# Editing a minibinder against a GNAT family N-acetyltransferase

The target is a GNAT family N-acetyltransferase from unclassified Boseongicola.

Target sequence: MHSSRPVSFAGADRLIVPWVAQRIGMAPEDFRECTAMGVRMGDELLCGVVFNEFRPARFGSSMQATIVQERPGWATRTTLRDMFRYPFEQMGVVRLWVSTSRRNRRARRLAERLGFRLEGVARRAWDGQTDAHILSMFPEECRWTDRGRGQENGKEVRAEAA

Starting binder: MLKPFKILEAIKKEPKDGVIEYNLKIEMEGEIYYVSVDYDLDTGEASFLPNEDPEELDSNPVLPYLDPKEAVEKAEEYLEENS

Folding the sequences together gives this model.
Amino acid sequence: MHSSRPVSFAGADRLIVPWVAQRIGMAPEDFRECTAMGVRMGDELLCGVVFNEFRPARFGSSMQATIVQERPGWATRTTLRDMFRYPFEQMGVVRLWVSTSRRNRRARRLAERLGFRLEGVARRAWDGQTDAHILSMFPEECRWTDRGRGQENGKEVRAEAA
Amino acid sequence: MLKPFKILEAIKKEPKDGVIEYNLKIEMEGEIYYVSVDYDLDTGEASFLPNEDPEELDSNPVLPYLDPKEAVEKAEEYLEENS
């Protein structure tokens, strides 16, 4: 019997990565090293996300997400928690970011509704001609996970030990 | 298949960046749901977006059964009748 509720899943990168790439006009191999998740309802894939561009730095790491919503209705308490636990809890990044064509208002609005904030415009970055909007989210800003584990900020200010 | 629904309450937000956001309380098949829909003033297209309120997230799975343009139209009718 097919489920009438959305369910997140992992371990299907061979399905999800090409599915996402096709919808944004990208070659799947251009994600390079990546991990993907999907949200399905029954046999229908409603949403796919590809995480890539993991970049460590002195005070933490960052990662890119590419989120494609084929159909609405995928975003529940559980599916959103699962989607954002991977970057913020499992990978422990201090910054998750998304990129969208400046012409794609729907994609920008989706990112904003998920809690991403516009941080800038990357000139010609979308496809070599079109500017990209860059939106980002920090673990302490994410409403979909437990409190920001593995990151120290925001709630307390501690003097550095002498 | 699209399913019939009724607007019980509607909040129309101030236009921002060429988009009007509606937050709706609807009744569908005897149950109450909360949905959010955007109307793009430039293109005339409507689209559902995930509800931001954690207590209302469980409404999102009904969205495939609803037409977003119909939701905007019904919301405007409701607001006019209840202004």

All structures and outcomes here are computed predictions, untested by experiment.

## Design 1

Problem: Binder Glu21 forms salt bridges with target Arg109 and Arg113, and Glu45 with target Arg106. Would p.Glu21Lys with p.Glu45Ala make a stronger or weaker candidate than the start?

Solution: Far weaker, by prediction, with no reliable pose. Losing acids and adding a positive charge probably suits these arginines poorly.

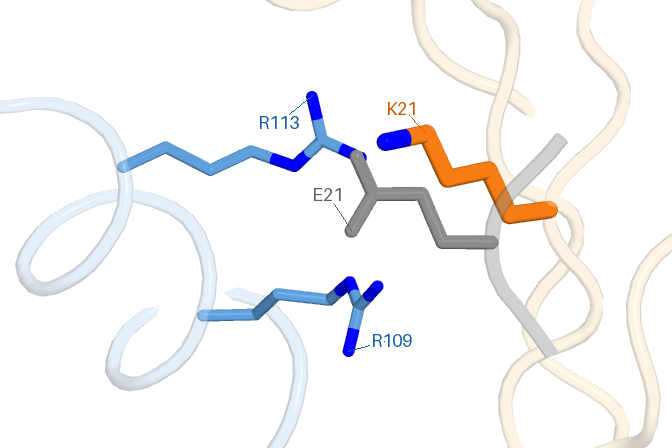
p.Glu21Lys beside target Arg109 and Arg113, with the old side chain gray, the new orange and the target's residues blue. These views use one predicted model apiece and draw its polar contacts as dashes; only those that persist from model to model count as bonds in the text.

## Design 2

Problem: Binder Asp38 pairs with target Arg109; Leu49 touches target Arg109, Leu110 and Arg113; Leu57 touches target Arg77, Leu80 and Trp144. Should p.Asp38Tyr, p.Leu49Ala and p.Leu57Val enter affinity maturation?

Solution: No; predicted binding falls sharply. Placement is uncertain, but lost charge and reduced packing are plausible causes.

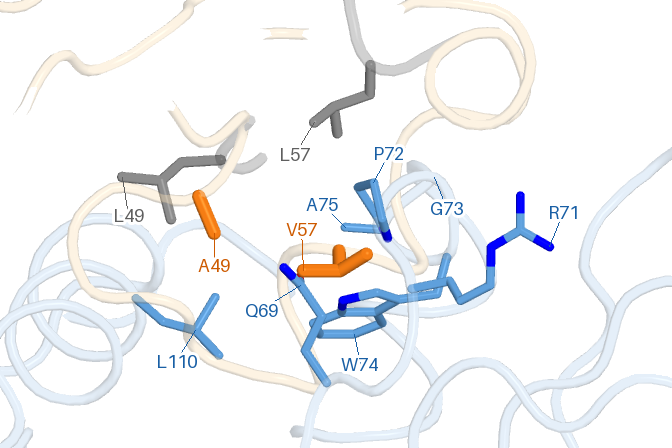
p.Leu57Val and p.Leu49Ala overlaid on the earlier pose, with target Trp74, Ala75 and Leu110.

## Design 3

Problem: Binder Ala46 lacks steady contact, while Pro50 touches target Ala75 and Leu110 and makes a backbone hydrogen bond with Arg113. Do p.Ala46Thr and p.Pro50Ala weaken or strengthen the grip?

Solution: They greatly weaken the predicted grip, leaving no dependable pose. Proline's rigidity may hold this loop in shape.

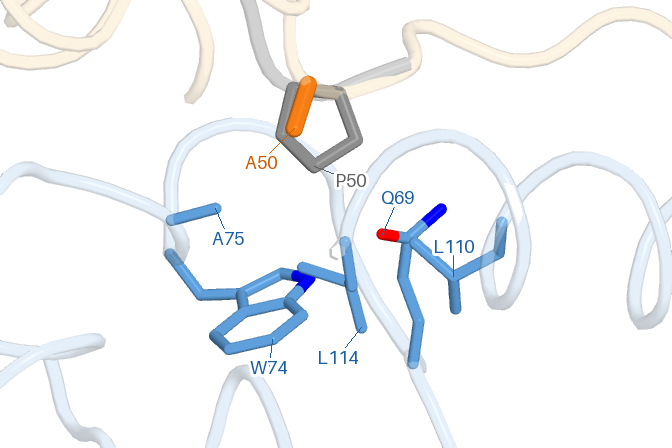
p.Pro50Ala near target Ala75, Leu110 and Leu114.

## Design 4

Problem: Binder Ser47 rests against target Arg106, and Leu57 against target Arg77, Leu80 and Trp144. Is p.Ser47Ala with p.Leu57Lys a stronger or weaker candidate?

Solution: Much weaker, as modelled, with contacts unresolved. Lysine may fit badly between hydrophobic groups and an arginine.

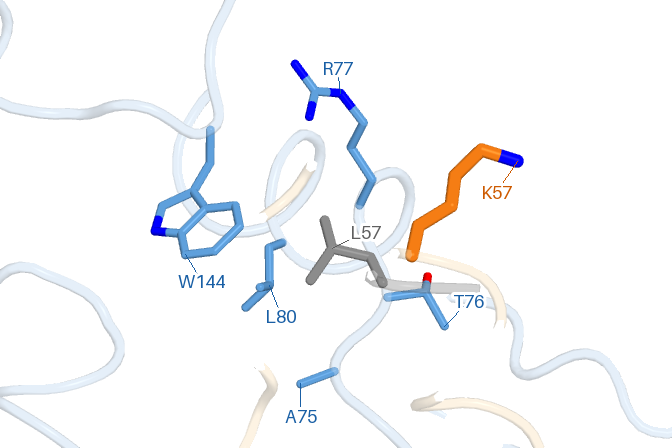
p.Leu57Lys near target Arg77, Leu80 and Trp144.

## Design 5

Problem: Binder Asp38 reaches from a strand to target Arg109, and Leu57 from a helix to the target's Leu80 patch. Should p.Asp38Glu and p.Leu57Glu go forward?

Solution: No; they are predicted to undermine binding. No clear pose emerges; charging the hydrophobic contact or lengthening the acid could be responsible.

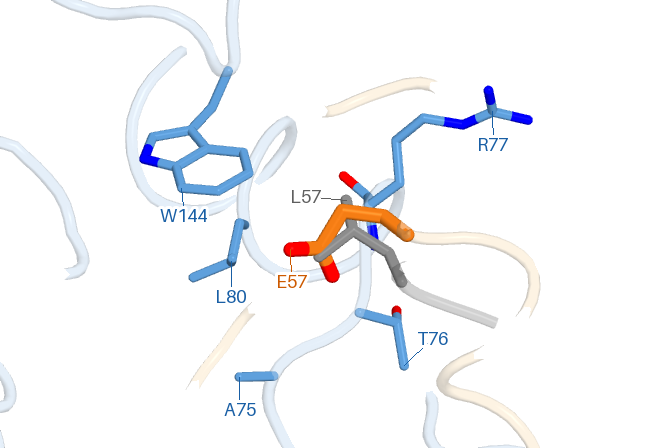
p.Leu57Glu near target Arg77, Leu80 and Trp144.

## Design 6

Problem: Binder Leu63 and Pro64 cover target Pro72 and Gly73, and Pro64 has a backbone hydrogen bond with target Arg71. Do p.Leu63Phe and p.Pro64Asp loosen or tighten the grip?

Solution: They loosen the computed grip, and placement becomes doubtful. This target loop may accommodate extra bulk or charge poorly.

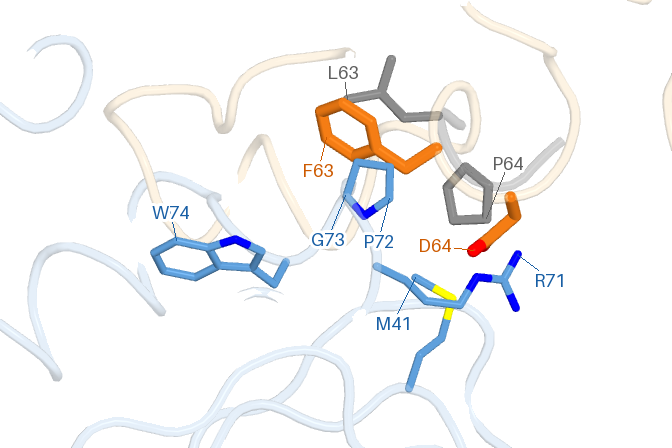
p.Pro64Asp and p.Leu63Phe overlaid on the earlier pose, with target Arg71, Pro72 and Gly73.

## Design 7

Problem: Binder Glu52 pairs with target Arg113, while Leu57 meets target Arg77, Leu80 and Trp144. Would p.Glu52Tyr with p.Leu57Tyr bind more strongly or weakly?

Solution: More weakly, by prediction, without a trustworthy pose. The tyrosines remove a charge and may crowd the interface.

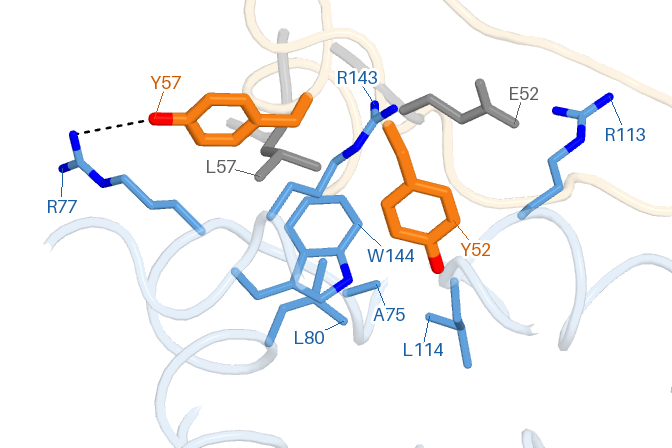
p.Glu52Tyr and p.Leu57Tyr near target Leu80, Arg113 and Trp144.

## Design 8

Problem: Binder Asp38, Asp42 and Glu45 form salt bridges with target Arg109, Arg105 and Arg106, respectively. Should p.Asp38Asn, p.Asp42Gly and p.Glu45Thr enter affinity maturation?

Solution: No; expected binding drops steeply and the pose is unsettled. Neutral residues probably cannot balance this positive target helix.

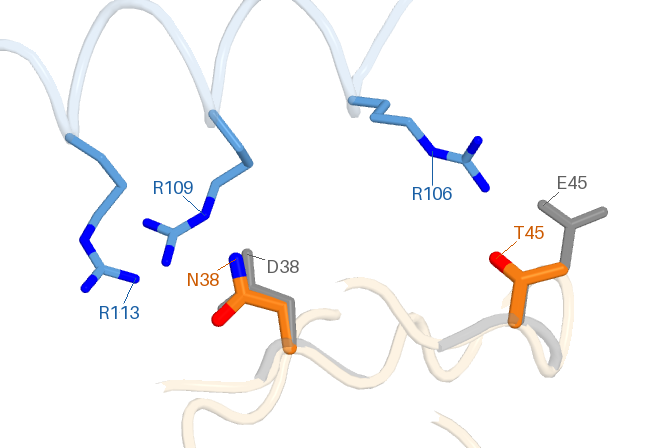
p.Asp38Asn and p.Glu45Thr overlaid on the earlier pose, with target Arg106, Arg109 and Arg113.

## Design 9

Problem: Binder Phe48 touches target Pro72, and Leu49 touches target Arg109, Leu110 and Arg113. Do p.Phe48Tyr and p.Leu49Lys weaken or strengthen the grip?

Solution: They greatly weaken the modelled grip. Contacts are uncertain, but the arginines may repel lysine.

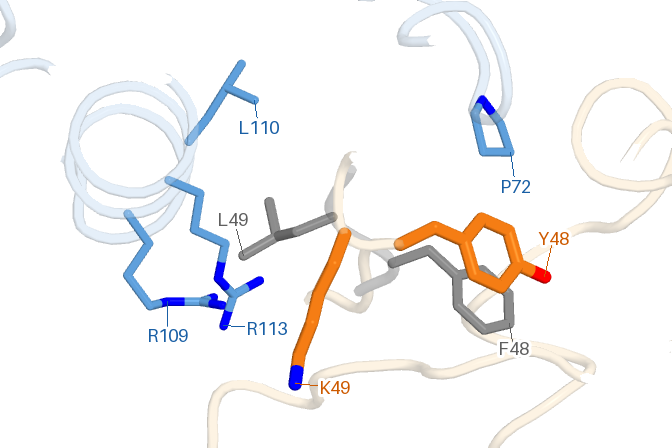
p.Leu49Lys and p.Phe48Tyr near target Pro72, Arg109, Leu110 and Arg113.

## Design 10

Problem: Binder Asn51 grazes target Arg113 and Trp144, while Pro64 contacts target Arg71, Pro72 and Gly73. Is p.Asn51Leu with p.Pro64Gly a stronger or weaker candidate?

Solution: Neither; predicted binding is about equal, and the start remains the best design so far. Leu51 makes no lasting contact, Gly64 keeps only the backbone bond to target Arg71, and binder Asn60 leaves target Gly73. The proline's packing seems dispensable.

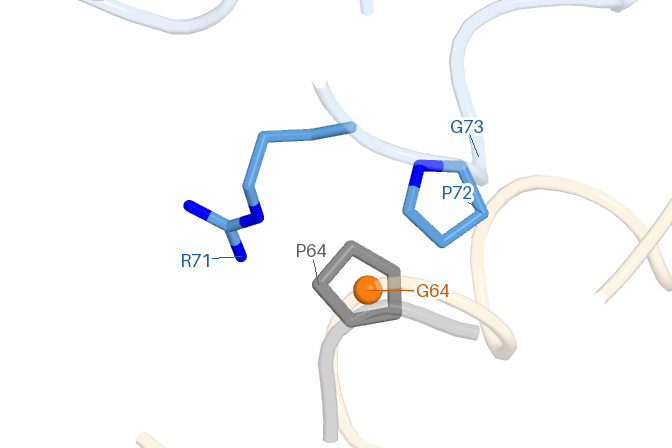
p.Pro64Gly near target Arg71, Pro72 and Gly73.

## Design 11

Problem: Binder Glu21 pairs with target Arg109 and, like Glu52, with target Arg113. Should p.Glu21Arg and p.Glu52Gln go forward?

Solution: No; computed binding is far poorer, with no credible pose. As with lysine, a positive charge at binder position 21 probably meets repulsion.

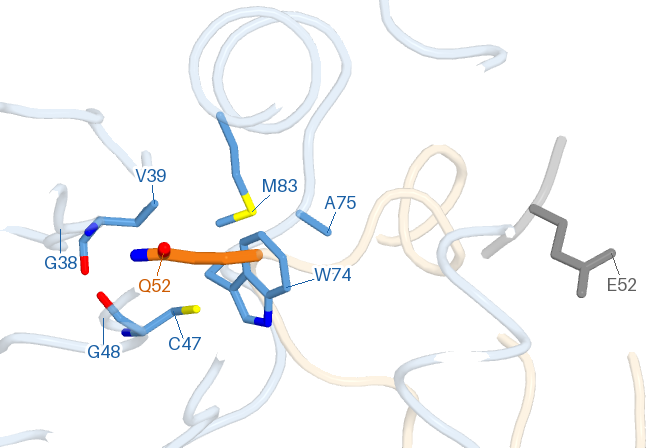
p.Glu52Gln overlaid on the earlier pose, with target Trp74, Ala75 and Met83.

## Design 12

Problem: Binder Ser47 touches target Arg106, and Pro64 lies along target Arg71, Pro72 and Gly73. Do p.Ser47Val and p.Pro64Ala loosen or tighten the grip?

Solution: They tighten the predicted grip, and both carry forward. Val47 still touches target Arg106; Ala64 keeps the backbone bond but packs against target Met41 instead. Binder Asn60 and Leu63 leave target Gly73, with Asn60 settling against target Ala75. Better nonpolar packing from either edit may explain the gain.

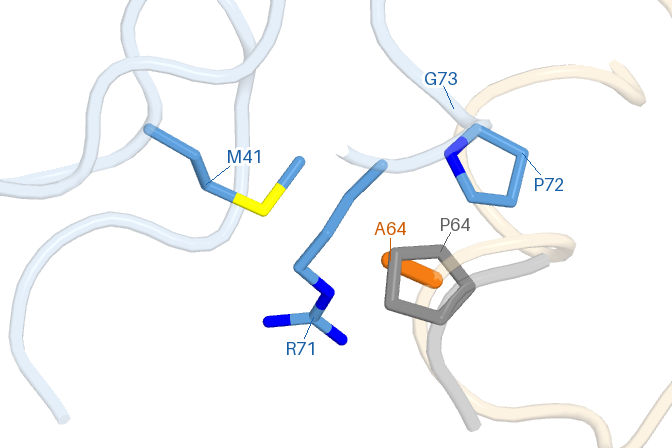
p.Pro64Ala near target Met41, Arg71 and Pro72.

## Design 13

Problem: Binder Glu56 has no steady contact, and Leu63 now touches only target Pro72. Should p.Glu56Trp and p.Leu63Gln enter affinity maturation?

Solution: Yes; predicted binding rises greatly, and both join the best design so far. Gln63 retains target Pro72 and hydrogen-bonds to the Gly73 backbone, suggesting that this loop suits a polar partner. Trp56 makes no stable contact, though it may contribute.

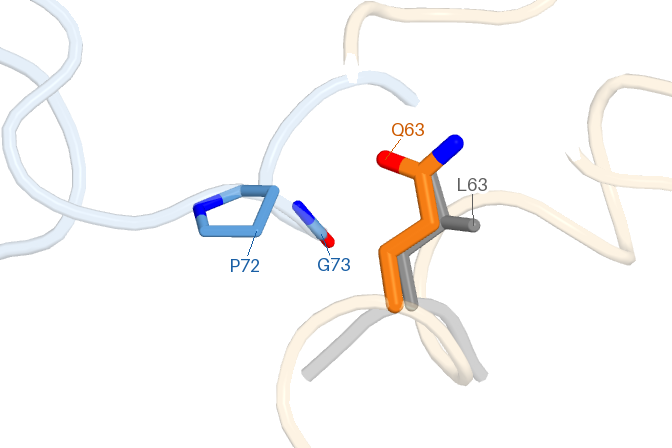
p.Leu63Gln near target Pro72 and Gly73.

## Design 14

Problem: Binder Lys16 lacks steady contact, Ser36 hydrogen-bonds to target Arg113, and Pro54 brushes target Arg77 and Arg143. Would p.Lys16Glu, p.Ser36Trp and p.Pro54Glu make a stronger or weaker candidate?

Solution: Stronger, by prediction; all are kept. Trp36 lies against target Arg113, Glu54 grazes target Arg143, and Glu16 has no regular partner. Aromatic packing on arginine or greater negative charge could help.

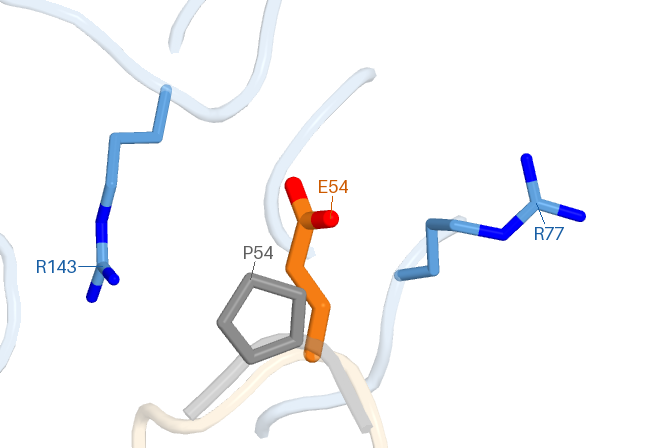
p.Pro54Glu near target Arg77 and Arg143.

## Design 15

Problem: Binder Val19 touches target Arg105 and Arg109, and Leu49 touches target Arg109, Leu110 and Arg113. Should p.Val19Gly and p.Leu49Met go forward?

Solution: No; modelled binding declines. Gly19 only skims target Arg105, and Met49 trades target Arg109 for Arg106. Binder Asp17 and Asp42 lose target Arg105, while Asp38 exchanges target Arg113 for Arg105 and Arg106. Reduced packing may unsettle the charge network.

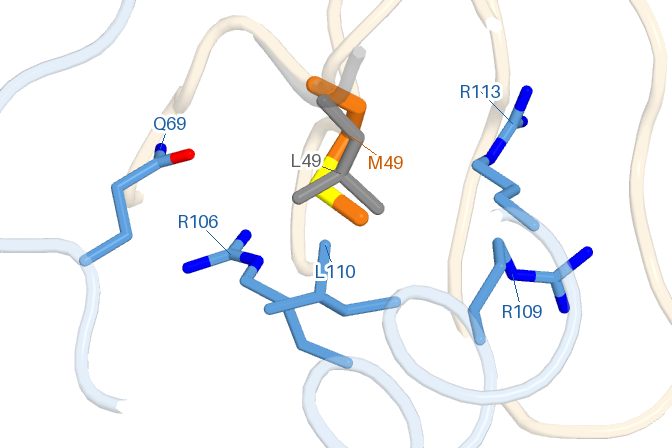
p.Leu49Met near target Arg106, Arg109, Leu110 and Arg113.

## Design 16

Problem: Binder Lys3 touches target Met1, Asp38 pairs with target Arg109 and Arg113, and Phe48 contacts target Gln69 and Pro72. Do p.Lys3Gln, p.Asp38Glu and p.Phe48Glu weaken or strengthen the grip?

Solution: They severely weaken the predicted grip, leaving placement unclear. Losing the aromatic ring or shifting the salt bridges may be responsible.

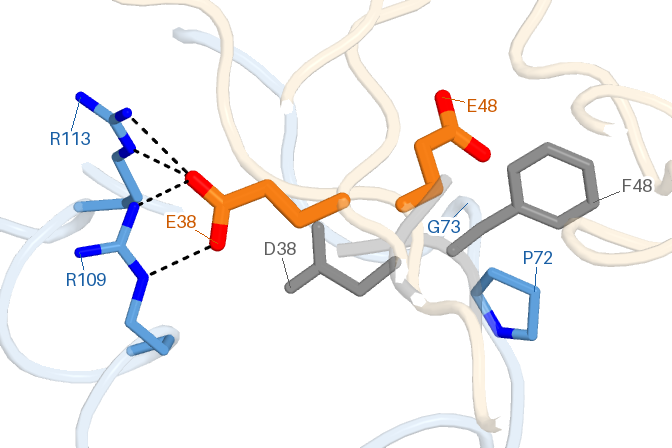
p.Asp38Glu and p.Phe48Glu near target Pro72, Arg109 and Arg113.

## Design 17

Problem: Binder Pro61 rests on target Pro6 and Thr76, and Ala64 on target Met41. Is p.Pro61Ser with p.Ala64Leu a stronger or weaker candidate?

Solution: Weaker, as computed. Ser61 loses target Thr76, while Leu64 adds packing against target Leu46, Arg71 and Pro72. Target Arg113 gains a salt bridge to binder Glu52 but loses bonds to binder Asp38 and Pro50, suggesting an unfavorable shift across the interface.

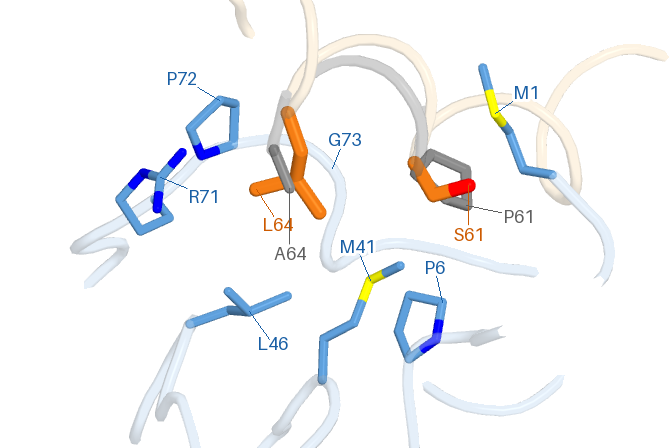
p.Ala64Leu and p.Pro61Ser near target Pro6, Met41 and Leu46.

## Design 18

Problem: Binder Glu52 contacts target Arg113 and Arg143, and Gln63 contacts target Pro72 and Gly73. Should p.Glu52Tyr and p.Gln63Met enter affinity maturation?

Solution: No; predicted binding is much weaker. Tyr52 touches target Leu80, Arg113, Leu114 and Trp144, and Met63 keeps target Pro72. Lost hydrogen bonds to target Gln69, Gly73 and Arg143, plus binder Asp38's lost bridge to target Arg113, probably outweigh the added packing.

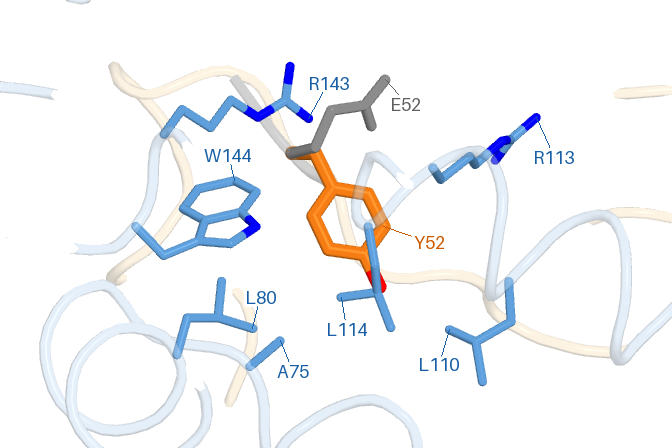
p.Glu52Tyr near target Leu80, Arg113, Arg143 and Trp144.

## What this target wants

Design 14 is best overall, with far better predicted binding than the start: MLKPFKILEAIKKEPEDGVIEYNLKIEMEGEIYYVWVDYDLDTGEAVFLPNEDEEWLDSNPVQAYLDPKEAVEKAEEYLEENS

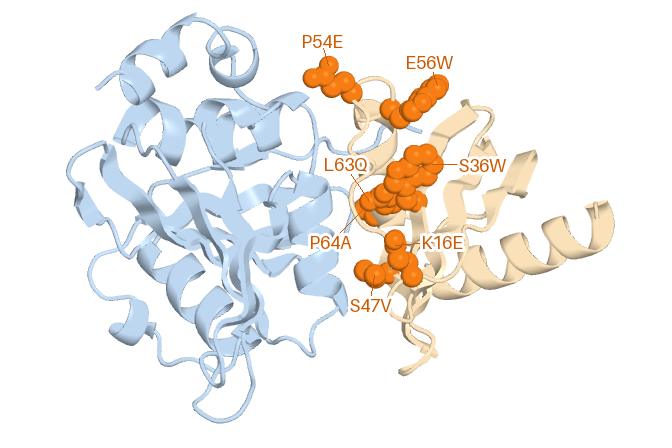
The final complex, with the target pale blue, the binder pale orange and side chains changed from the start as orange spheres.

It carries p.Lys16Glu, p.Ser36Trp, p.Ser47Val, p.Pro54Glu, p.Glu56Trp, p.Leu63Gln and p.Pro64Ala. Edits always came in groups, so individual roles are inferred.

The predictions favor acids at binder positions 21, 38, 40, 42 and 45, facing target Arg105, Arg106, Arg109 and Arg113, and glutamate at binder position 52. They favor nonpolar packing from binder Val19, Trp36, Val47, Phe48, Leu49, Pro50, Leu57 and Pro61. Beside the target's Pro72 loop, they prefer a hydrogen-bonding side chain at binder position 63 and a small, neutral one at 64.

They disfavor neutralizing or reversing the acids, charging binder positions 48, 49 or 57, and adding bulk at the expense of existing polar bonds.